# Nanobody substitutions at the surface of a YfcL family protein

The target is a YfcL family protein from Ferrimonas.

Target sequence: MLEQIEQQANQWMTEMVEQGSDDQVFASGYLQGHLALSLSTLEESGGELLSCLAQDMLVRLDEASSELAPEDLALVHNAWQQLLSRLQQH

Starting nanobody, numbered sequentially along the chain: QVQLQESGGGLVQPGGSLRLSCAASGFISGIILMYWVRQAPEKGLEWVSTIGSDGSRIYYKDSVKGRFTVSRDNAKNTLYLQMNSLKPEDAAQYYCAAYAEEDGTVYEYRGQGTQVTVSS

The two are predicted to dock like this:
């Protein structure tokens, strides 16, 4: 499960770099940094990884609301919605 | 392949300053985004700061905003973190990380880290 999540995220990131605007590339890189930190924490705790990841990412992105400009925050939220949808289908 | 090497850590007193450096080498033309993360003992990795490839879109974690400044020198391929007004809670292993495209694939690279200790 963890390895599959990482592989899907890496494939998605590659698509964003190849197809996306500079805005989408930034948003996907920012998101991936937080995803990697979340997965590192959750790997140690066990449980249902995708559900726990989704919950943890909501907290992390809520914290980002005070740290990012509104337009970049919106890009990051859109990027997360796309990635989560992809992870849930596989 | 990108290689990242952090330096500049050390022991400081509360209120002191340090400047961390992260030198990038290897296939550096593909670097897209760089950032700093840190890890205190028995804690998870915590994001600290991000800077985009053109030096725009500089963001900080709220707890360090106003005290830390990230910058990059693209001619030297080096990322810096100037840390002022250091507090005991800033003590951690600091890692530099980058996303870089190599042969059509994006990878994350992370250095081995440099230790920051704040005595109190």
């Amino acid at each position: 499960m963890l390895e599959q999540i990482e592989q899907q995220a890496n494939q998605w990131m590659t698509e964003m770099v190849e197809q996306g605007s500079d805005d989408q590339v930034f948003a996907s890189g920012y998101l991936q940094g937080h995803l990697a930190l979340s997965l590192s924490t959750l790997e140690e705790s066990g449980g249902e990884l995708l559900s726990c990841l989704a919950q943890d990412m909501l907290v992390r992105l809520d914290e980002a609301s005070s740290e990012l400009a509104p337009e970049d925050l919106a890009l990051v939220h859109n990027a997360w919605q796309q990635l989560l949808s992809r992870l849930q289908q596989h | 392949q990108v290689q990242l090497q952090e330096s500049g850590g050390g022991l400081v007193q509360p209120g002191g300053s340090l400047r961390l450096s992260c030198a990038a080498s290897g296939f550096i033309s593909g670097i897209i985004l760089m950032y700093w993360v840190r890890q205190a003992p028995e804690k998870g990795l915590e994001w600290v700061s991000t800077i985009g490839s053109d030096g725009s879109r500089i963001y900080y974690k709220d707890s360090v905003k106003g005290r830390f400044t990230v910058s990059r020198d693209n001619a030297k391929n080096t990322l810096y973190l100037q840390m002022n007004s250091l507090k005991p809670e800033d003590a951690a292993q600091y890692y530099c990380a980058a996303y870089a495209e190599e042969d059509g694939t994006v990878y994350e690279y992370r250095g081995q880290g440099t230790q920051v200790t704040v005595s109190s």

All structures and effects described here are computational predictions, and none has been confirmed by experiment.

## The CDR2 contact patch

What happens with p.Arg57Lys, which exchanges one positive side chain for another in the binder's CDR2?

Predicted affinity falls, and the starting design remains the reference, the best design so far. Arg57 lies against target Phe26 and forms salt bridges with target Asp23 and Asp72. The lysine variant cannot be placed reliably on the target, so its contacts are unknown. Charge alone seems insufficient, perhaps because arginine's broad guanidinium group spans two carboxylates more easily than lysine's single amino group.

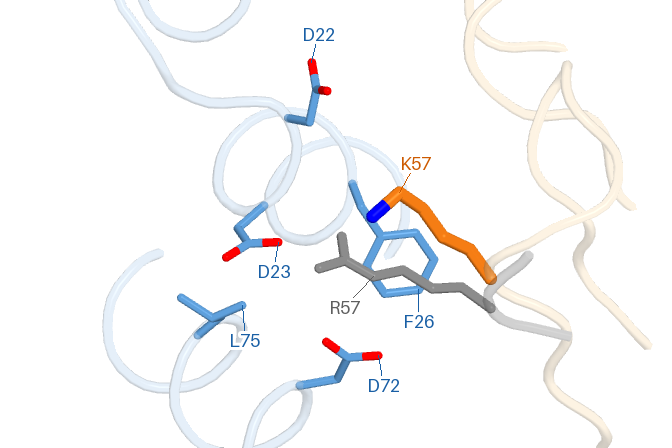
The p.Arg57Lys variant is laid onto the reference pose, with the old side chain in gray, the new one in orange and target residues, including Asp23, Phe26 and Asp72, in blue. Here and below, any dashes link polar atoms that lie close in one sampled model; a bond that most other predictions lack is treated as absent in the text.

How does p.Tyr59Arg, two residues along in CDR2, fare?

This substitution is predicted to be very harmful and is dropped. Tyr59 rests against target Phe26, Glu67, Leu68, Ala69 and Asp72, with hydrogen bonds to Asp72 and the backbone of Ala69. No dependable binding arrangement emerges with arginine. Although a positive charge might seem suited to the nearby acids, a flexible chain probably cannot replace the ring and its hydroxyl.

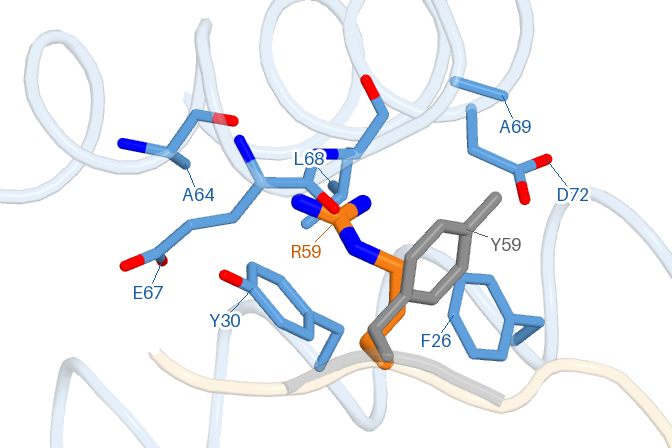
The p.Tyr59Arg variant is overlaid on the reference pose near target Phe26, Glu67, Leu68, Ala69 and Asp72.

## Small side chains in CDR3 and CDR2

Does one extra carbon matter in CDR3, as in p.Val106Ile?

It does: predicted affinity falls, so valine stays. Binder Val106 sits against target Thr14 and Val17, and its backbone forms a hydrogen bond with Thr14. The isoleucine complex is too uncertain for its contacts to be read. Both side chains are nonpolar and branched, which suggests that size is the difficulty.

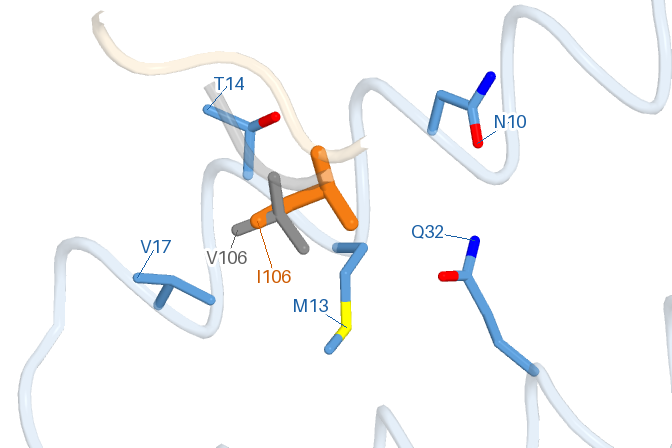
The p.Val106Ile substitution is shown beside target Met13, Thr14 and Val17.

What follows when p.Gly52Asn gives a CDR2 glycine a side chain?

Predicted affinity rises, and this variant becomes the reference. Gly52 has no consistent contact with the target, whereas Asn52 just grazes target Phe26. Meanwhile, binder Tyr59 loses its packing against target Glu67. These small shifts do not clearly explain the gain.

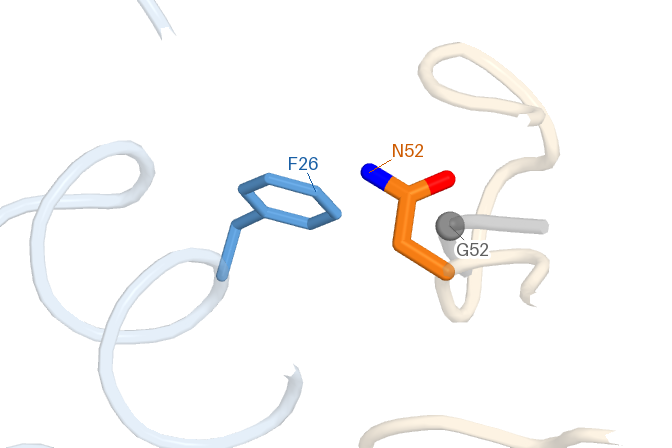
The p.Gly52Asn substitution is shown with target Phe26.

How does another glycine, this one in CDR3, respond to p.Gly104Ala?

The step is predicted to be harmless but brings no clear gain, so the reference keeps Gly104. Both glycine and alanine only brush target Thr14 and Glu18. The added methyl group apparently finds little to engage or obstruct.

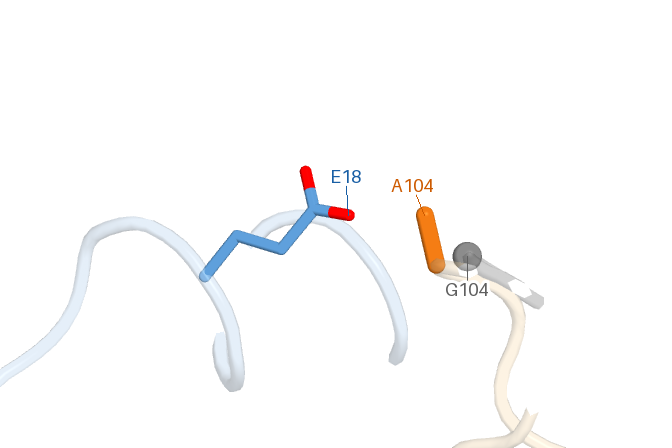
The p.Gly104Ala substitution appears next to target Glu18.

## Binder position 57 and the acidic patch

What does an aromatic ring do in CDR2 with p.Arg57Phe?

Predicted affinity falls sharply, and the reference is unchanged. Arg57 pairs with target Asp23 and Asp72 while touching Phe26, but the variant has no trustworthy placement. Phenylalanine could in principle stack against target Phe26, yet it offers the two acids neither a charge nor a hydrogen bond donor.

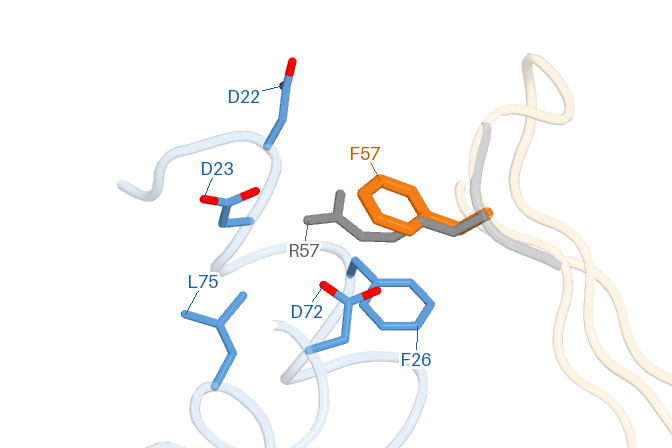
The p.Arg57Phe variant is laid onto the reference pose among target Asp23, Phe26 and Asp72.

And if the ring carries a hydroxyl, as in p.Arg57Tyr?

This too is predicted to be very harmful and is set aside. Again the modelled complex is too doubtful to interpret. A hydroxyl can donate a hydrogen bond to an aspartate, but it is probably a poor replacement for arginine's salt bridges to target Asp23 and Asp72.

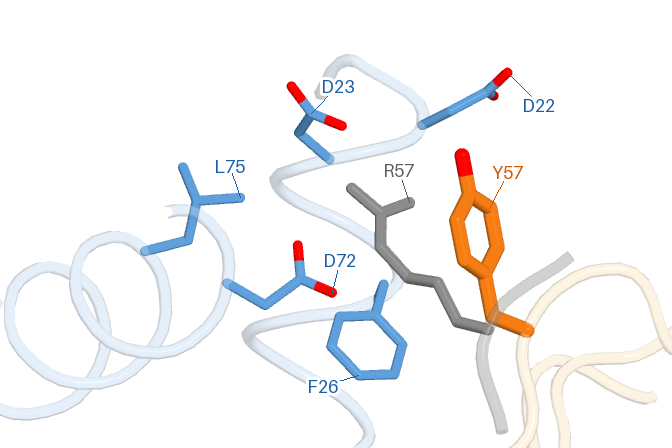
The p.Arg57Tyr variant is superimposed on the reference pose beside target Asp23, Phe26 and Asp72.

How does a compact aliphatic side chain compare, with p.Arg57Ile?

The result is a large fall in predicted affinity, so Arg57 is retained. Isoleucine yields no reliable complex and has no means of forming the old salt bridges. Across this position, the uncharged replacements cost more than lysine does, suggesting that positive charge matters and that arginine's shape adds something further.

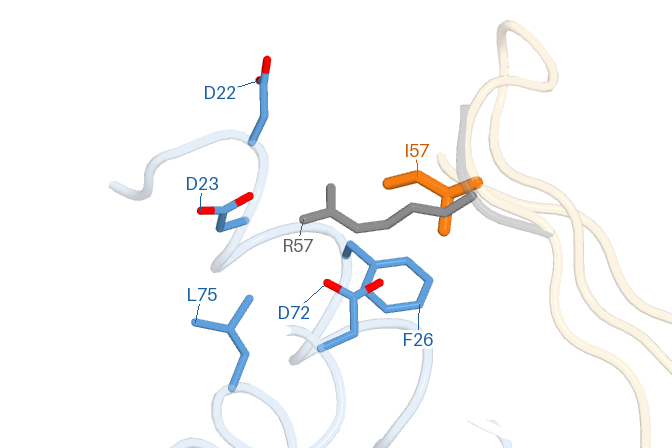
The p.Arg57Ile variant is placed on the reference pose near target Asp23, Phe26, Asp72 and Leu75.

## The flanks of CDR3

What is the effect of p.Tyr99Gln near the beginning of CDR3?

It is predicted to be helpful, and Gln99 joins Asn52 in the reference. Tyr99 lies against target Gln32 and forms a hydrogen bond with its backbone. Gln99 makes both kinds of contact with target Gly29 instead. Glycine leaves the helix backbone accessible, which may suit a slender amide better than a bulky ring.

Elsewhere, binder Asn52 settles against target Phe26, binder Glu108 meets target Ala36, and binder Tyr59 regains its hydrogen bond to the backbone of target Ala69. Binder Ile32 loses its packing with target Val17. The benefit may therefore involve a wider adjustment of the interface.

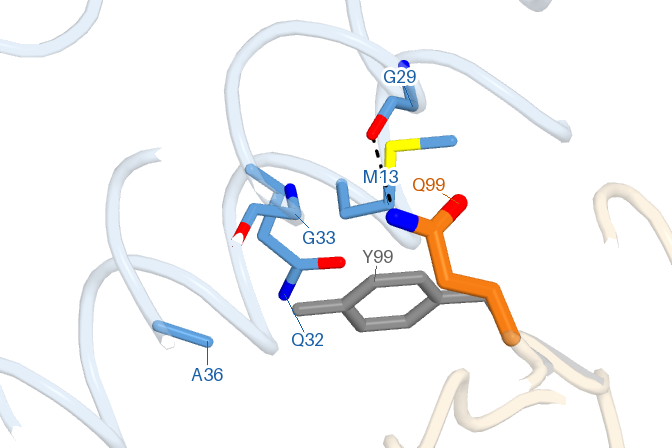
The p.Tyr99Gln substitution is shown with target Met13, Gly29, Gln32 and Gly33.

What comes of p.Glu108Leu, toward the other end of CDR3?

Predicted affinity rises substantially, and Leu108 is carried forward. Glu108 presses against target Gln32 and Ala36, while leucine only skims those residues and target Asn10 and Gly33. In the binder's CDR1, Ile32 recovers its contact with target Val17, Leu33 reaches target Tyr30, and Tyr35 gains a hydrogen bond to the backbone of target Gly29. Binder Asn52 loses its packing with target Phe26.

Leucine's own light contacts hardly account for so large a gain. One possibility is that replacing a charge that has no salt bridge to the target with a nonpolar group lets the neighbouring residues fit more closely.

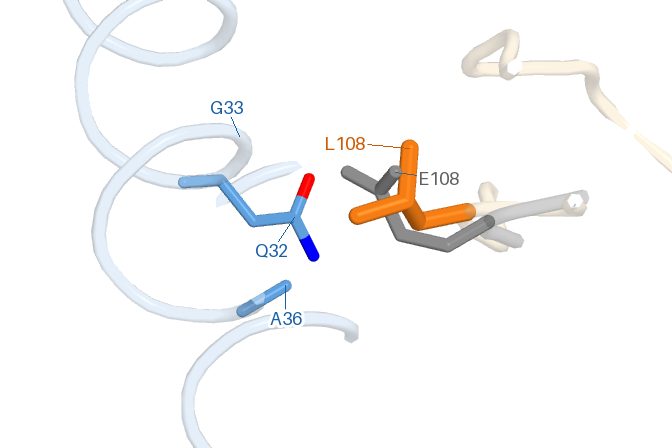
The p.Glu108Leu substitution is seen alongside target Gln32, Gly33 and Ala36.

Does removing a hydroxyl next door, with p.Tyr107Phe, make a difference?

Predicted affinity is essentially unchanged, and Tyr107 stays in the reference. Either ring makes only glancing contact with target Asn10, so the hydroxyl seems to contribute little to the interface.

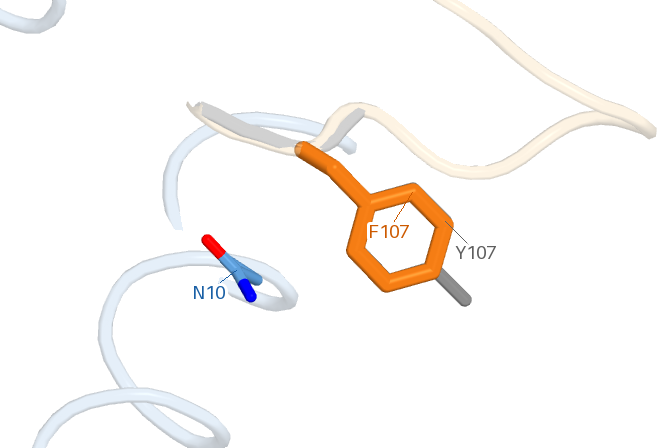
The p.Tyr107Phe substitution is shown near target Asn10.

What if p.Gln99Asn shortens the amide side chain in CDR3?

The step is predicted to be harmful, so glutamine is kept. In the current reference, Gln99 nestles against target Met13 and Gly29 and forms hydrogen bonds with target Gln32 and the Gly29 backbone. Asparagine preserves the hydrogen bonds but loses the packing. With tyrosine also less favored, glutamine appears to offer a useful balance of reach and slimness.

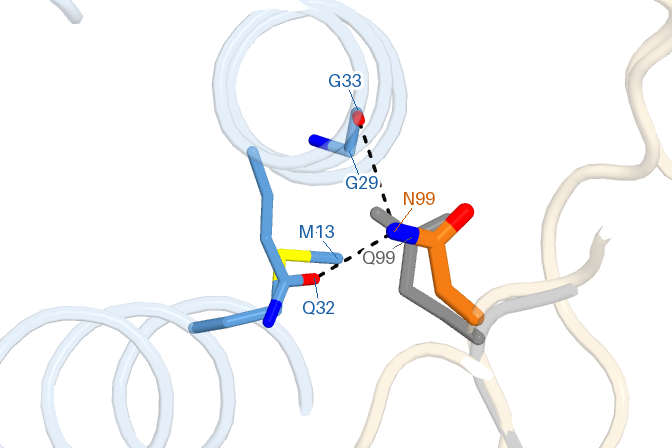
The p.Gln99Asn substitution appears among target Met13, Gly29, Gln32 and Gly33.

## Packing across the three loops

How does the binder's CDR1 respond to p.Ile32Val?

The substitution is predicted to be harmless, with no advantage that would displace Ile32. Isoleucine leans on target Val17, while the shorter valine lightly touches target Met13, Val17 and Val25. Close packing at this position does not seem essential.

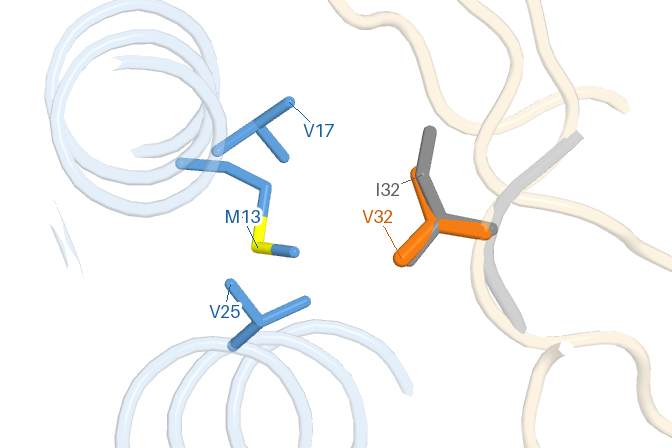
The p.Ile32Val substitution is drawn with target Met13, Val17 and Val25.

What does p.Leu108Thr, a smaller and more polar choice in CDR3, bring?

It lowers predicted affinity, and the reference keeps leucine. In place of leucine's light contacts, Thr108 forms a hydrogen bond with target Gln32. However, binder Leu33 loses its packing with target Tyr30, and binder Tyr35 loses both its hydrogen bond to target Gly29 and its packing with target Gly33. The new bond apparently does not repay those losses. As with glutamate, a polar residue here goes with fewer CDR1 contacts.

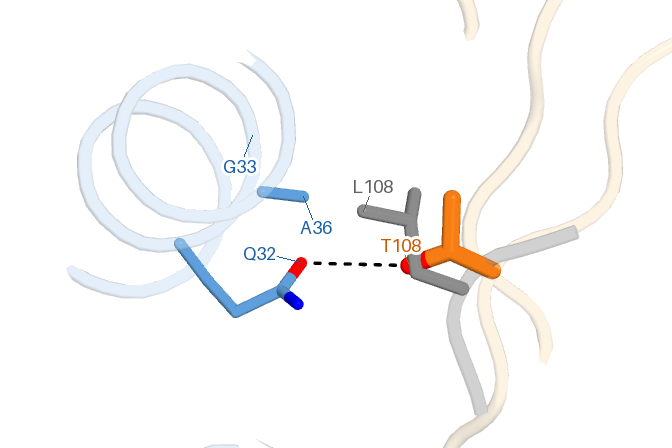
The p.Leu108Thr substitution is shown beside target Gln32, Gly33 and Ala36.

How does exchanging one ring for another in CDR2, with p.Tyr59His, turn out?

Predicted affinity falls steeply, so tyrosine remains. His59 still touches target Phe26 and Leu68 and forms a hydrogen bond with target Asp72. It lacks tyrosine's packing with target Glu67, Ala69 and Asp72, as well as the bond to the Ala69 backbone. Binder Arg57 also loses its packing with Asp72. Taken with the arginine result, this suggests that the site favors a long, rigid ring with a polar tip.

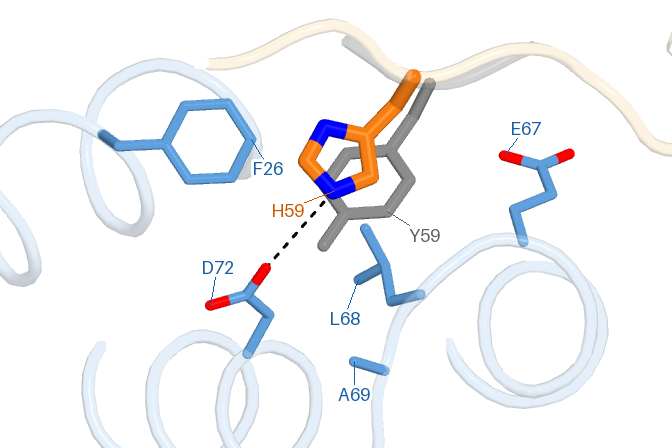
The p.Tyr59His substitution is seen with target Phe26, Glu67, Leu68, Ala69 and Asp72.

What happens when p.Val106Gln puts a longer, polar side chain into CDR3?

This is predicted to be harmful and is not carried forward. Like valine, Gln106 contacts target Met13, Thr14 and Val17 and bonds to Thr14 through its backbone. The differences lie elsewhere: binder Gln99 loses its packing and hydrogen bond with target Gly29, although binder Glu101 also ceases to sit near the similarly charged target Glu18. Both glutamine and isoleucine are larger than valine, so extra bulk here may disturb how the loop sits.

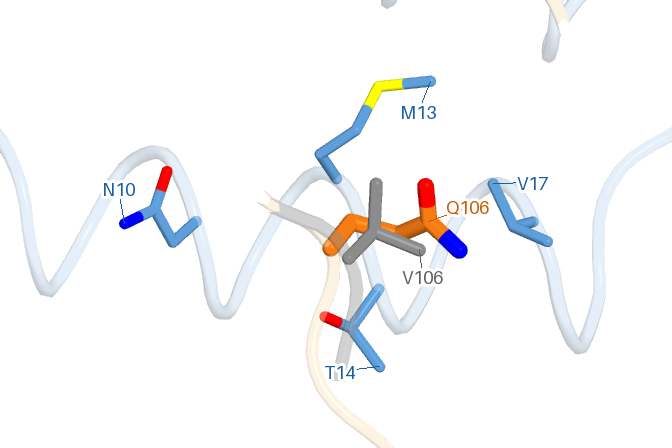
The p.Val106Gln substitution is shown with target Asn10, Met13, Thr14 and Val17.

## The interface as a whole

The best design combines p.Gly52Asn, p.Tyr99Gln and p.Glu108Leu. Its predicted affinity is far above that of the starting nanobody, and its interface is modelled with confidence.

Final sequence: QVQLQESGGGLVQPGGSLRLSCAASGFISGIILMYWVRQAPEKGLEWVSTINSDGSRIYYKDSVKGRFTVSRDNAKNTLYLQMNSLKPEDAAQYYCAAQAEEDGTVYLYRGQGTQVTVSS

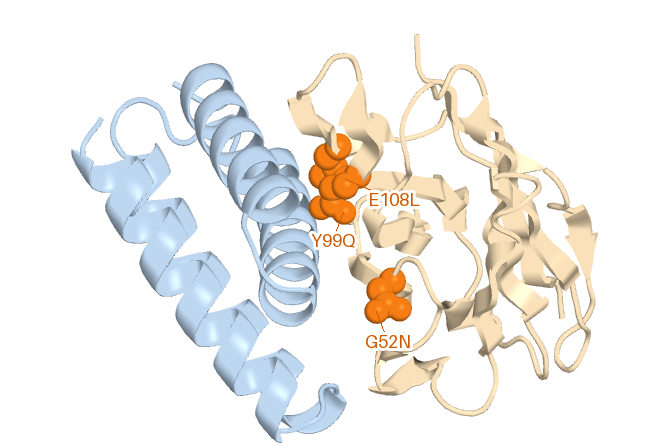
The whole final complex shows the target in pale blue and the binder in pale orange, with binder Asn52, Gln99 and Leu108 as orange spheres.

The predictions favor a CDR2 anchored by Arg57 and Tyr59. Arginine bridges target Asp23 and Asp72, while tyrosine lies between target Phe26 and the stretch from Glu67 to Asp72. Every replacement tried at either position lowers predicted affinity. Nearby, asparagine is preferred to glycine at binder position 52, for reasons the contacts leave unclear.

In CDR3, the predictions favor glutamine at 99 to reach target Met13, Gly29 and Gln32, compact valine at 106 against target Met13, Thr14 and Val17, and nonpolar leucine at 108. Binder positions 32, 104 and 107 tolerate the conservative substitutions tried.

Binder Leu33, Tyr35, Val37, Leu45, Trp47 and Thr50 cover the target helix from Phe26 to Leu37 with mostly nonpolar contacts, and binder Asp62 forms hydrogen bonds with target Ser66 and Glu67. None of these is varied here, so their individual importance is untested.

The predictions argue against removing the charge at binder position 57 or settling for lysine there, replacing the tyrosine at 59, using a shorter amide or a bulky ring at 99, enlarging 106, and placing an acidic or small polar side chain at 108.